# Reshaping a minibinder against a bacterial monooxygenase

The target was an antibiotic biosynthesis monooxygenase from Acidobacteriaceae, possibly a single domain of it: MPDNKVILLVEATVKPEHRHLIVAVANESLPLTAAEPGVEVFYQTVRQEDPNRLVFFEVFRSEAAHDFHMQQEYTRKVFKALEGRLDAPPAVTRLTEL

The starting design was a 73-residue helical minibinder: GIENLSEEQKNALAVDVMKALADAGMPDITFEEAKNFLEKLIKLKIMGMFEKYVNSIPDEKLKENLKEIINGQ

The two are predicted to dock like this:
Amino acid sequence: MPDNKVILLVEATVKPEHRHLIVAVANESLPLTAAEPGVEVFYQTVRQEDPNRLVFFEVFRSEAAHDFHMQQEYTRKVFKALEGRLDAPPAVTRLTEL
Amino acid sequence: GIENLSEEQKNALAVDVMKALADAGMPDITFEEAKNFLEKLIKLKIMGMFEKYVNSIPDEKLKENLKEIINGQ
């Protein structure tokens, strides 16, 4: 099967005064995200040298699995928490497995 | 209850899950993947988190089907 996985590196620099709220909302959604059909990897991390720099590594089996994730209310809640709380636009990089 | 289902009962529910996911746009989900998803939904139900999870799904038919599968037990 050709690899149609969706592999994402998602980076966001959060305003320091909002970091705790954003992390709490993301952690609340994590067990729900982990239960989704087609979520293969979902790591929520921060840079060790910059606690305001969130780095998520995400793998979905397909575009349909990624679309399912993006439509969930708990996912939308995470994006709502980001509104007005970032120091720069988020970066979403699609990756290809070697 | 849901915590006491036999493997045969879970296999039958996994087929129902496969059909619900296919109707919702994931027709290539395998039986093993559907059964894994069912096991996760059962765990969410036992943890009291299933309703929060399923009510977040905007596809009304999928939402209804998953509720029937999980809450009908």

The target site included a helical stretch carrying Pro31, Leu32, Ala34 and Ala35, followed by a loop with Glu36, Pro37 and Val39. Beside them lay Arg61 and a mostly helical patch made of Ala64, Ala65, Phe68 and Gln71 through Tyr74.

Every structure and binding outcome here was computed, not measured. Each variant was built on the best design so far, called the reference, and its substitutions were carried forward only if it improved on that design. All substitutions were in the binder.

## 1. p.Leu44Arg

With p.Leu44Arg in helix 2, the binder was predicted to grip more loosely than the starting reference. A hydrophobic side chain became charged, but neither design could be placed reliably on the target, so contacts could not explain the loss.

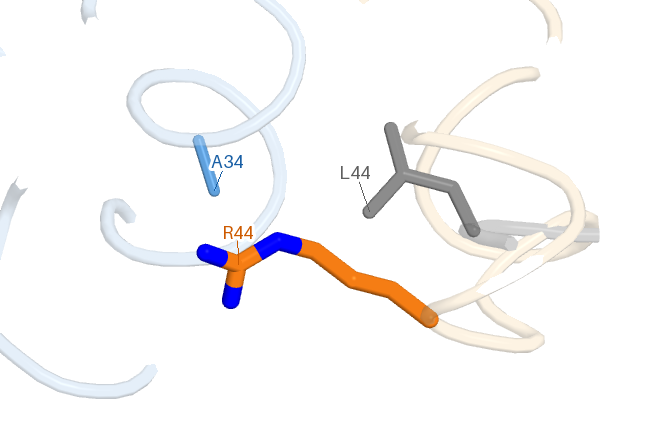
p.Leu44Arg near target Ala34, with the old binder overlaid on the new pose, the old side chain gray, the new one orange and the target blue. Only one of the repeated predictions is pictured each time, with dashes for its possible hydrogen bonds; only those that persist from model to model count as bonds in the text.

## 2. p.Phe37Tyr and p.Lys52Glu

For p.Phe37Tyr with p.Lys52Glu, predicted affinity was far higher, making this variant the reference. A credible binding mode emerged: Tyr37 in helix 2 rested against target Ala35, Glu36 and Pro37, while Glu52 in helix 3 met target Leu32. The added hydroxyl and the charge reversal arrived together, so neither could take sole credit.

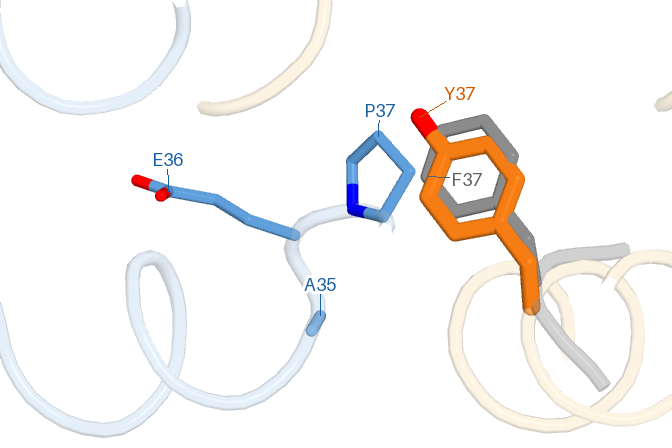
p.Phe37Tyr beside target Ala35, Glu36 and Pro37.

## 3. p.Pro27Asp, p.Tyr37Phe and p.Ser56Ala

Combining p.Pro27Asp, p.Tyr37Phe and p.Ser56Ala greatly weakened predicted binding and left the placement uncertain. Binder Tyr37 had covered target Ala35 through Pro37, and Ser56 had touched target Glu73 and Tyr74, bonding to Glu73 backbone to backbone. Binder Pro27 had no consistent contact, though it may have stiffened its loop.

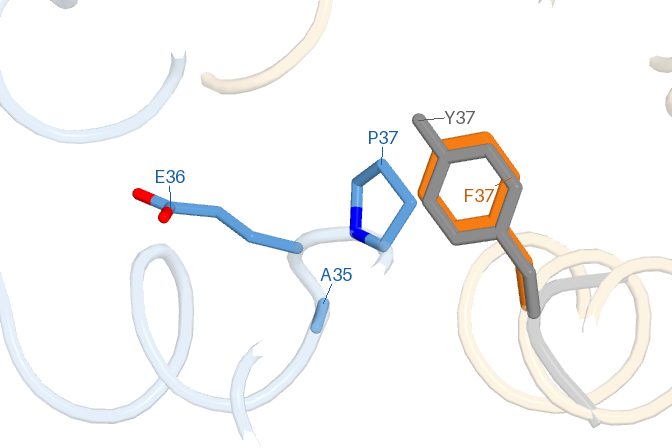
p.Tyr37Phe beside target Ala35, Glu36 and Pro37.

## 4. p.Lys40Arg

The p.Lys40Arg variant was computed as likely tighter and became the reference. In helix 2, lysine had hydrogen-bonded to the backbone of target Ala34. Arginine bonded instead to the backbones of Ala35 and Glu36, still leaning on Ala35. Its broad guanidinium group probably suited the carbonyls exposed where the target's helix ended.

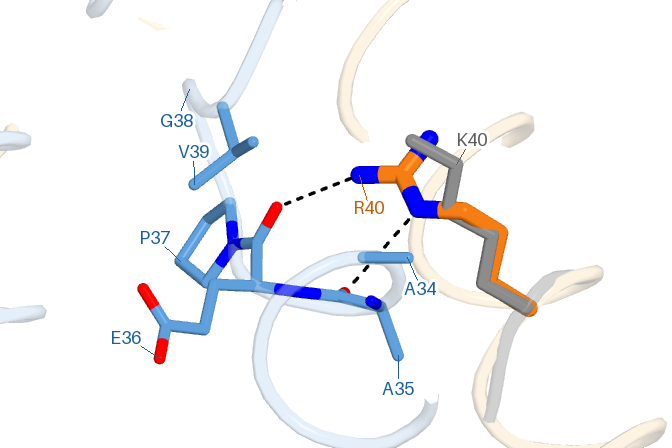
p.Lys40Arg alongside target Ala34 through Val39.

## 5. p.Met26Ser, p.Arg40Gln and p.Ile57Ala

Next came p.Met26Ser, p.Arg40Gln and p.Ile57Ala, giving a much looser predicted binder with no dependable pose. The binder's loop residues Met26 and Ile57 had both touched target Phe68, with Met26 also reaching Pro37. Shortening them plausibly removed hydrophobic packing, while glutamine may have missed arginine's bonds to the target backbone.

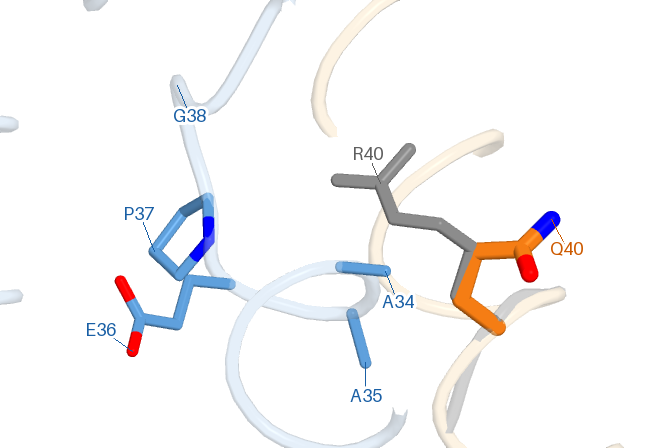
p.Arg40Gln near target Ala34 through Gly38, with the variant overlaid on the earlier pose.

## 6. p.Met26Tyr, p.Ser56Ala and p.Pro58Glu

Once p.Met26Tyr, p.Ser56Ala and p.Pro58Glu were made, the modelled grip was far looser and the docking uncertain. A rigid ring may have fitted poorly where methionine met target Pro37 and Phe68. However, binder Ser56 had contacted target Glu73 and Tyr74, and Pro58 target Gln71, so any of the substitutions could have contributed.

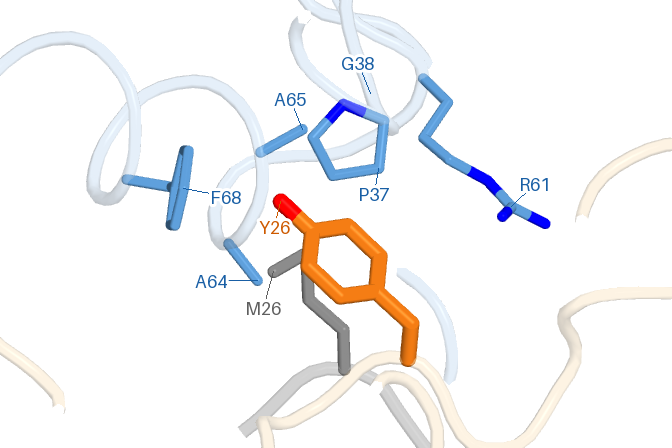
p.Met26Tyr among target Pro37, Arg61, Ala64, Ala65 and Phe68.

## 7. p.Tyr53Phe

With p.Tyr53Phe alone, predicted affinity fell far below the reference. Tyr53 in helix 3 had nestled against target Leu32, Glu36 and Tyr74, and removing its hydroxyl left no trustworthy pose. That hydroxyl had no identified hydrogen bond to the target, so the contacts did not explain the drop.

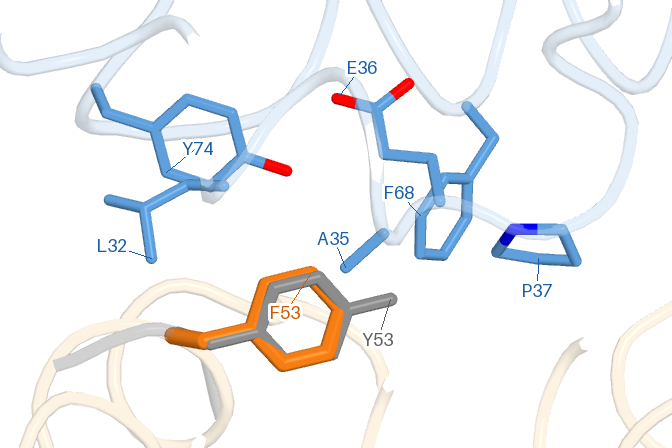
p.Tyr53Phe among target Leu32, Glu36, Phe68 and Tyr74.

## 8. p.Ile29Glu, p.Met49Gln and p.Pro58Met

Together, p.Ile29Glu, p.Met49Gln and p.Pro58Met sharply weakened computed binding, and the complex became ill-defined. Binder Ile29 had lain against target Arg61, Met49 against target Pro31 and Leu32, and Pro58 against target Gln71. The polar replacements may have spoiled nonpolar packing, and losing proline may have loosened its loop.

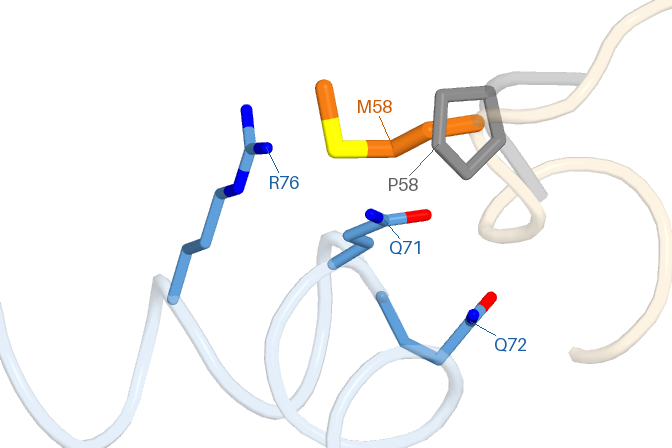
p.Pro58Met near target Gln71, Gln72 and Arg76, with the variant overlaid on the earlier pose.

## 9. p.Met26Ile and p.Tyr37Leu

The variant carrying p.Met26Ile and p.Tyr37Leu was predicted to be far looser and lacked a reliable placement. Both original binder residues had touched target Pro37. Branched isoleucine may have lacked methionine's reach, and leucine offered no aromatic face to the proline ring.

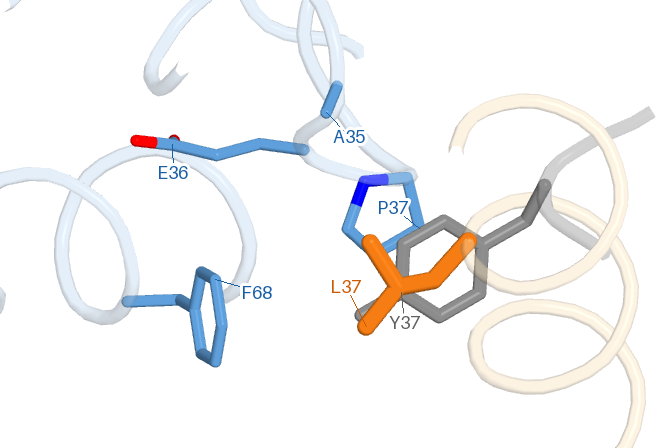
p.Tyr37Leu near target Ala35, Glu36, Pro37 and Phe68.

## 10. p.Tyr37Phe, p.Met47Thr and p.Tyr53Phe

The next combination was p.Tyr37Phe, p.Met47Thr and p.Tyr53Phe, and the result was a tighter predicted binder that became the reference. Binder Phe53 kept tyrosine's contacts and added target Ala35 and Phe68, while Phe37 still covered target Ala35 through Pro37. Elsewhere, binder Met26 reached target Ala65, and Arg40 traded its bond to the target backbone at Ala35 for one at Val39.

A nonpolar ring seemed well matched to target Leu32, Phe68 and Tyr74. Yet p.Tyr53Phe had fared badly alone, as had p.Tyr37Phe in variant 3, so any benefit apparently depended on context. Position 47 in helix 2 made no lasting target contact before or after, but could have influenced how the binder's helices settled.

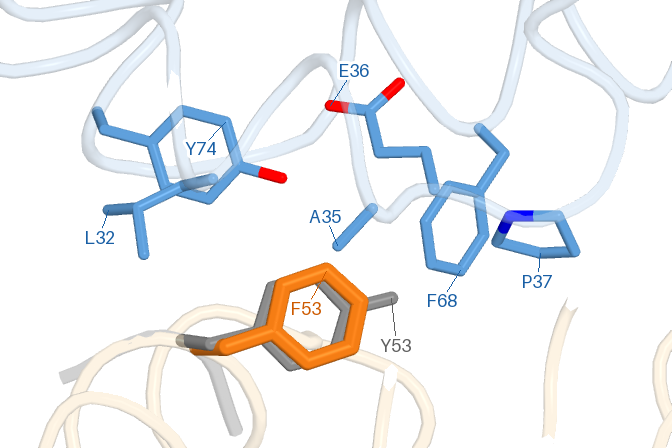
p.Tyr53Phe among target Leu32, Ala35, Glu36, Phe68 and Tyr74.

## 11. p.Glu52Asp, p.Phe53Tyr and p.Leu62Val

After p.Glu52Asp, p.Phe53Tyr and p.Leu62Val, the binder was expected to hold far more loosely, and its position was unresolved. Shorter aspartate may have fallen short of target Leu32, and the restored hydroxyl may no longer have fitted. Leu62 in binder helix 4 had only grazed target Phe68.

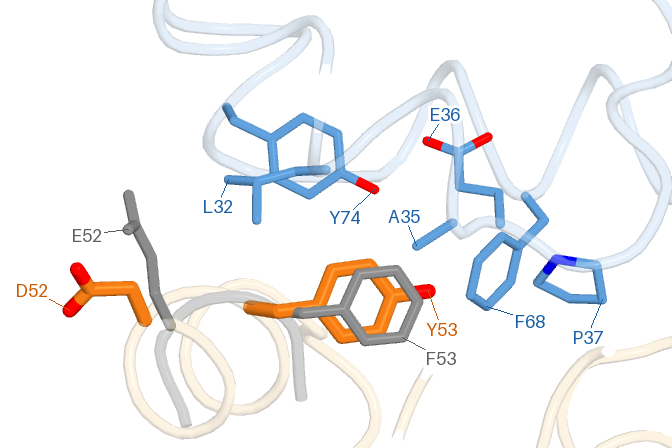
p.Phe53Tyr and p.Glu52Asp near target Leu32, Glu36, Phe68 and Tyr74.

## 12. p.Glu33Trp and p.Pro58Ser

For p.Glu33Trp with p.Pro58Ser, computed affinity was much lower, with no convincing pose. Glu33 in helix 2 had formed a salt bridge with target Arg61, which neutral tryptophan could not reproduce. Serine also replaced the proline ring against target Gln71, so the bridge's contribution was not isolated.

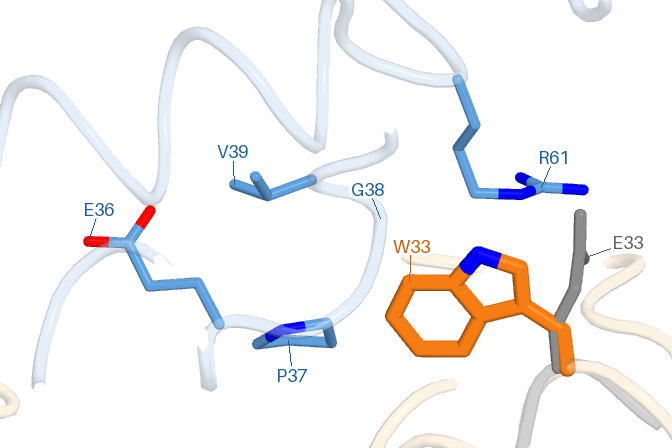
p.Glu33Trp near target Pro37 and Arg61, with the variant overlaid on the earlier pose.

## 13. p.Met26Ile, p.Arg40Val and p.Ser56Ile

Introducing p.Met26Ile, p.Arg40Val and p.Ser56Ile severely weakened predicted binding and obscured the binding mode. Valine's side chain could not supply arginine's hydrogen bonds to the target backbone at Ala34, Glu36 and Val39. The isoleucines may also have fitted awkwardly, one by target Pro37 and Phe68, the other by Glu73 and Tyr74.

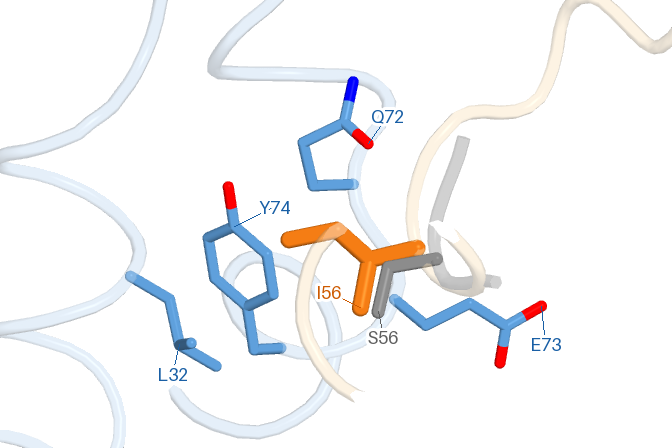
p.Ser56Ile near target Leu32, Gln72, Glu73 and Tyr74, with the variant overlaid on the earlier pose.

## 14. p.Leu21Ala, p.Leu44Phe and p.Pro58Ala

The p.Leu21Ala, p.Leu44Phe and p.Pro58Ala variant was modelled as far looser and could not be docked with confidence. Alanines trimmed side chains that had met target Pro37 and Gln71, while phenylalanine added bulk where binder Leu44 had met target Ala35. Gaps or crowding could each have been responsible.

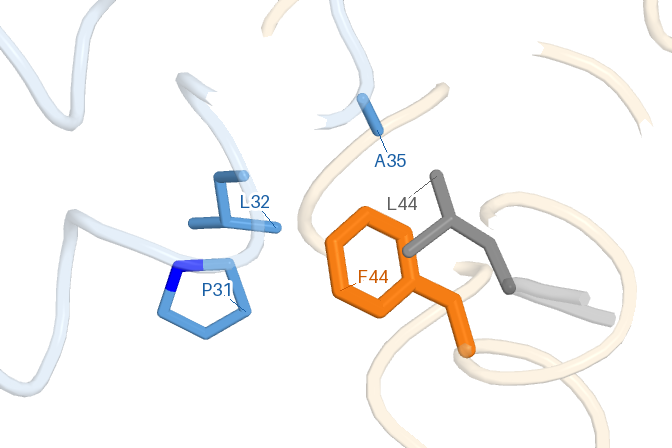
p.Leu44Phe beside target Pro31, Leu32 and Ala35.

## 15. p.Met26Asp and p.Arg40Ala

Pairing p.Met26Asp with p.Arg40Ala produced a much looser predicted binder without a settled pose. Aspartate put a charge where methionine had faced the target's nonpolar Pro37, Ala64, Ala65 and Phe68, probably a costly place to shed water. Alanine also removed the side chain that had bonded to the target backbone.

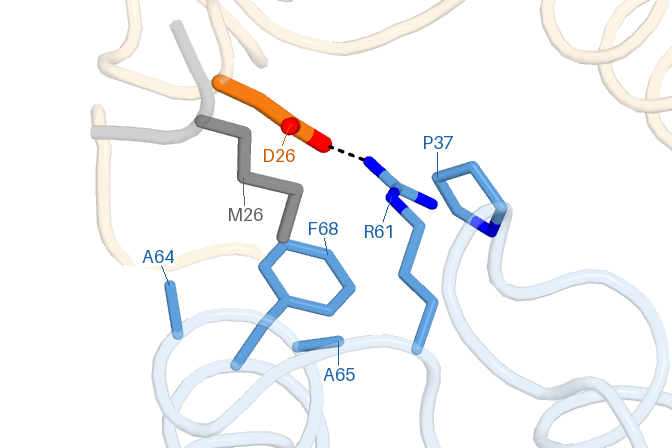
p.Met26Asp among target Pro37, Ala64, Ala65 and Phe68.

## 16. p.Arg40Lys, p.Glu52Lys and p.Phe53Tyr

With p.Arg40Lys, p.Glu52Lys and p.Phe53Tyr, the predicted grip was far looser, although a clear pose survived. Binder Lys40 kept the bond to target Ala34 but lost those to Glu36 and Val39, and Tyr53 touched only target Leu32 and Tyr74. Binder Met26 lost target Ala65, and Ile57 lost its backbone hydrogen bond to target Gln72. A new salt bridge from Lys52 to target Glu28, and closer contact between Leu62 and target Phe68, evidently did not compensate.

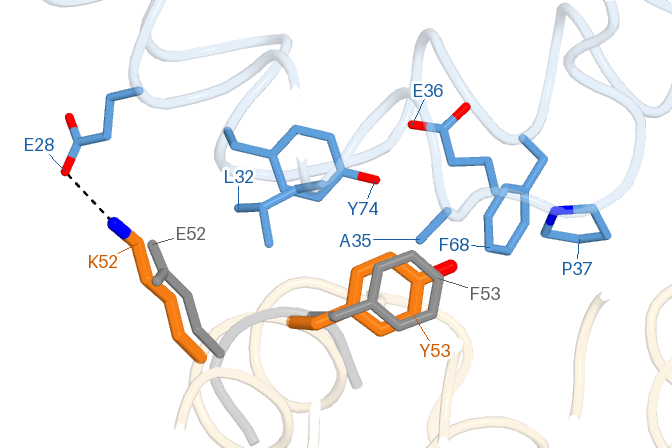
p.Phe53Tyr and p.Glu52Lys near target Glu28, Leu32, Phe68 and Tyr74.

## 17. p.Leu21Ile, p.Arg40Trp and p.Phe53Tyr

For p.Leu21Ile, p.Arg40Trp and p.Phe53Tyr, expected affinity was far lower and the placement doubtful. Tryptophan probably could not mimic arginine's spread of hydrogen bonds. Altered branching beside target Pro37 and a hydroxyl near target Phe68 were also possible causes.

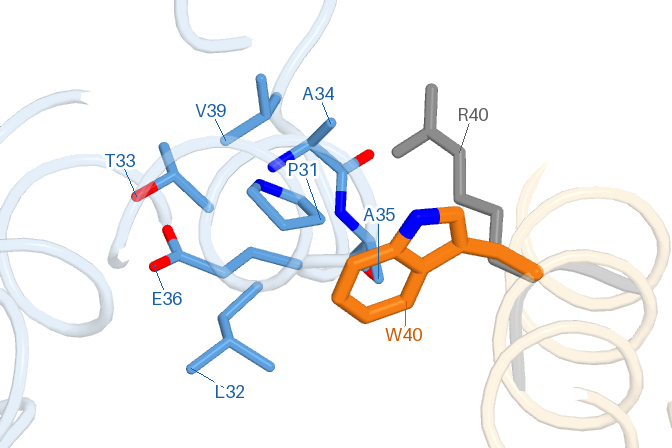
p.Arg40Trp near target Ala34, Ala35, Glu36 and Val39, with the variant overlaid on the earlier pose.

## 18. p.Met18Gln and p.Asp28Asn

Making p.Met18Gln and p.Asp28Asn greatly weakened modelled binding. Binder Asn28 retained the loop's backbone hydrogen bond to target Arg61 and added a bond to target Asp3. However, binder Met26 lost target Ala65, and Arg40 exchanged its bonds to target Ala34 and Val39 for one to Ala35. Position 18 in helix 1 had no persistent target contact in either design, suggesting that any effect there was indirect.

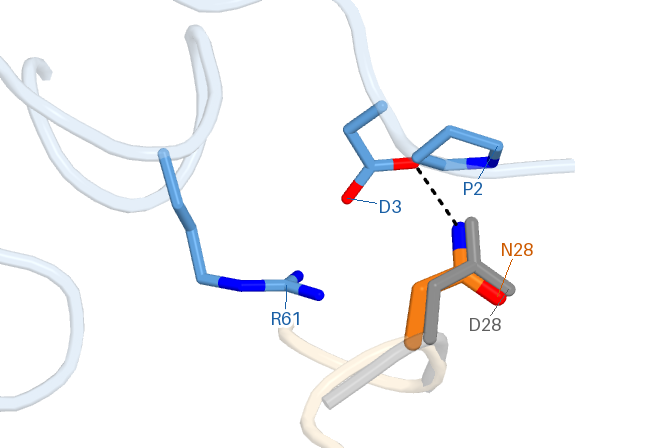
p.Asp28Asn near target Pro2, Asp3 and Arg61.

## 19. p.Phe53Ser and p.Pro58Lys

The p.Phe53Ser and p.Pro58Lys variant was predicted to be much looser, with no well-defined complex. Small, polar serine was unlikely to fill the ring's space among target Leu32, Phe68 and Tyr74, and flexible lysine replaced the proline beside target Gln71.

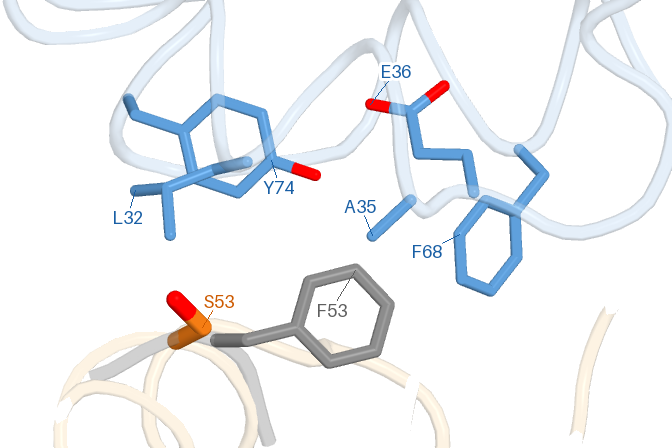
p.Phe53Ser near target Leu32, Phe68 and Tyr74, with the variant overlaid on the earlier pose.

## The final design

Variant 10 was the best overall, with this sequence: GIENLSEEQKNALAVDVMKALADAGMPDITFEEAKNFLERLIKLKITGMFEEFVNSIPDEKLKENLKEIINGQ

It carried p.Lys40Arg, p.Met47Thr, p.Lys52Glu and p.Tyr53Phe, with position 37 back at its original phenylalanine. Its interface was confidently modelled, and its predicted binding was far better than the starting design's.

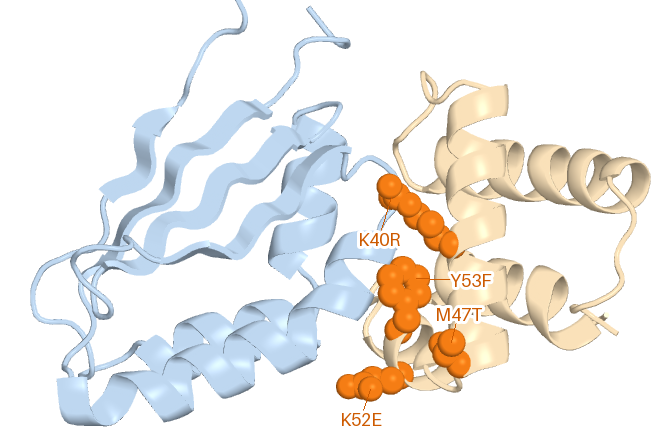
The final complex, with the target pale blue, the binder pale orange and side chains differing from the start as orange spheres.

## What this target wants from a binder

The predictions favored arginine at binder position 40, bonding to the target backbone at Ala34, Glu36 and Val39. This was the only gain traced to a single substitution. They also favored aromatic rings at 37, over target Pro37, and at 53, among target Leu32, Phe68 and Tyr74. Phenylalanine did best at both, but only as a pair accompanied by Thr47.

Around that core, the favored binder placed flexible, nonpolar Met26 between target Pro37 and Phe68, acidic Glu33 by target Arg61, and Glu52 against target Leu32. Binder Leu21, Ile29, Leu44, Met49, Ile57 and Pro58 supplied further packing, alongside a small Ser56.

The predictions argued against replacing Met26, Arg40 or Pro58, removing either aromatic ring, or trading central contacts for new polar ones at the rim. Those warnings came from variants with several substitutions, so the cost of each one alone remained uncertain.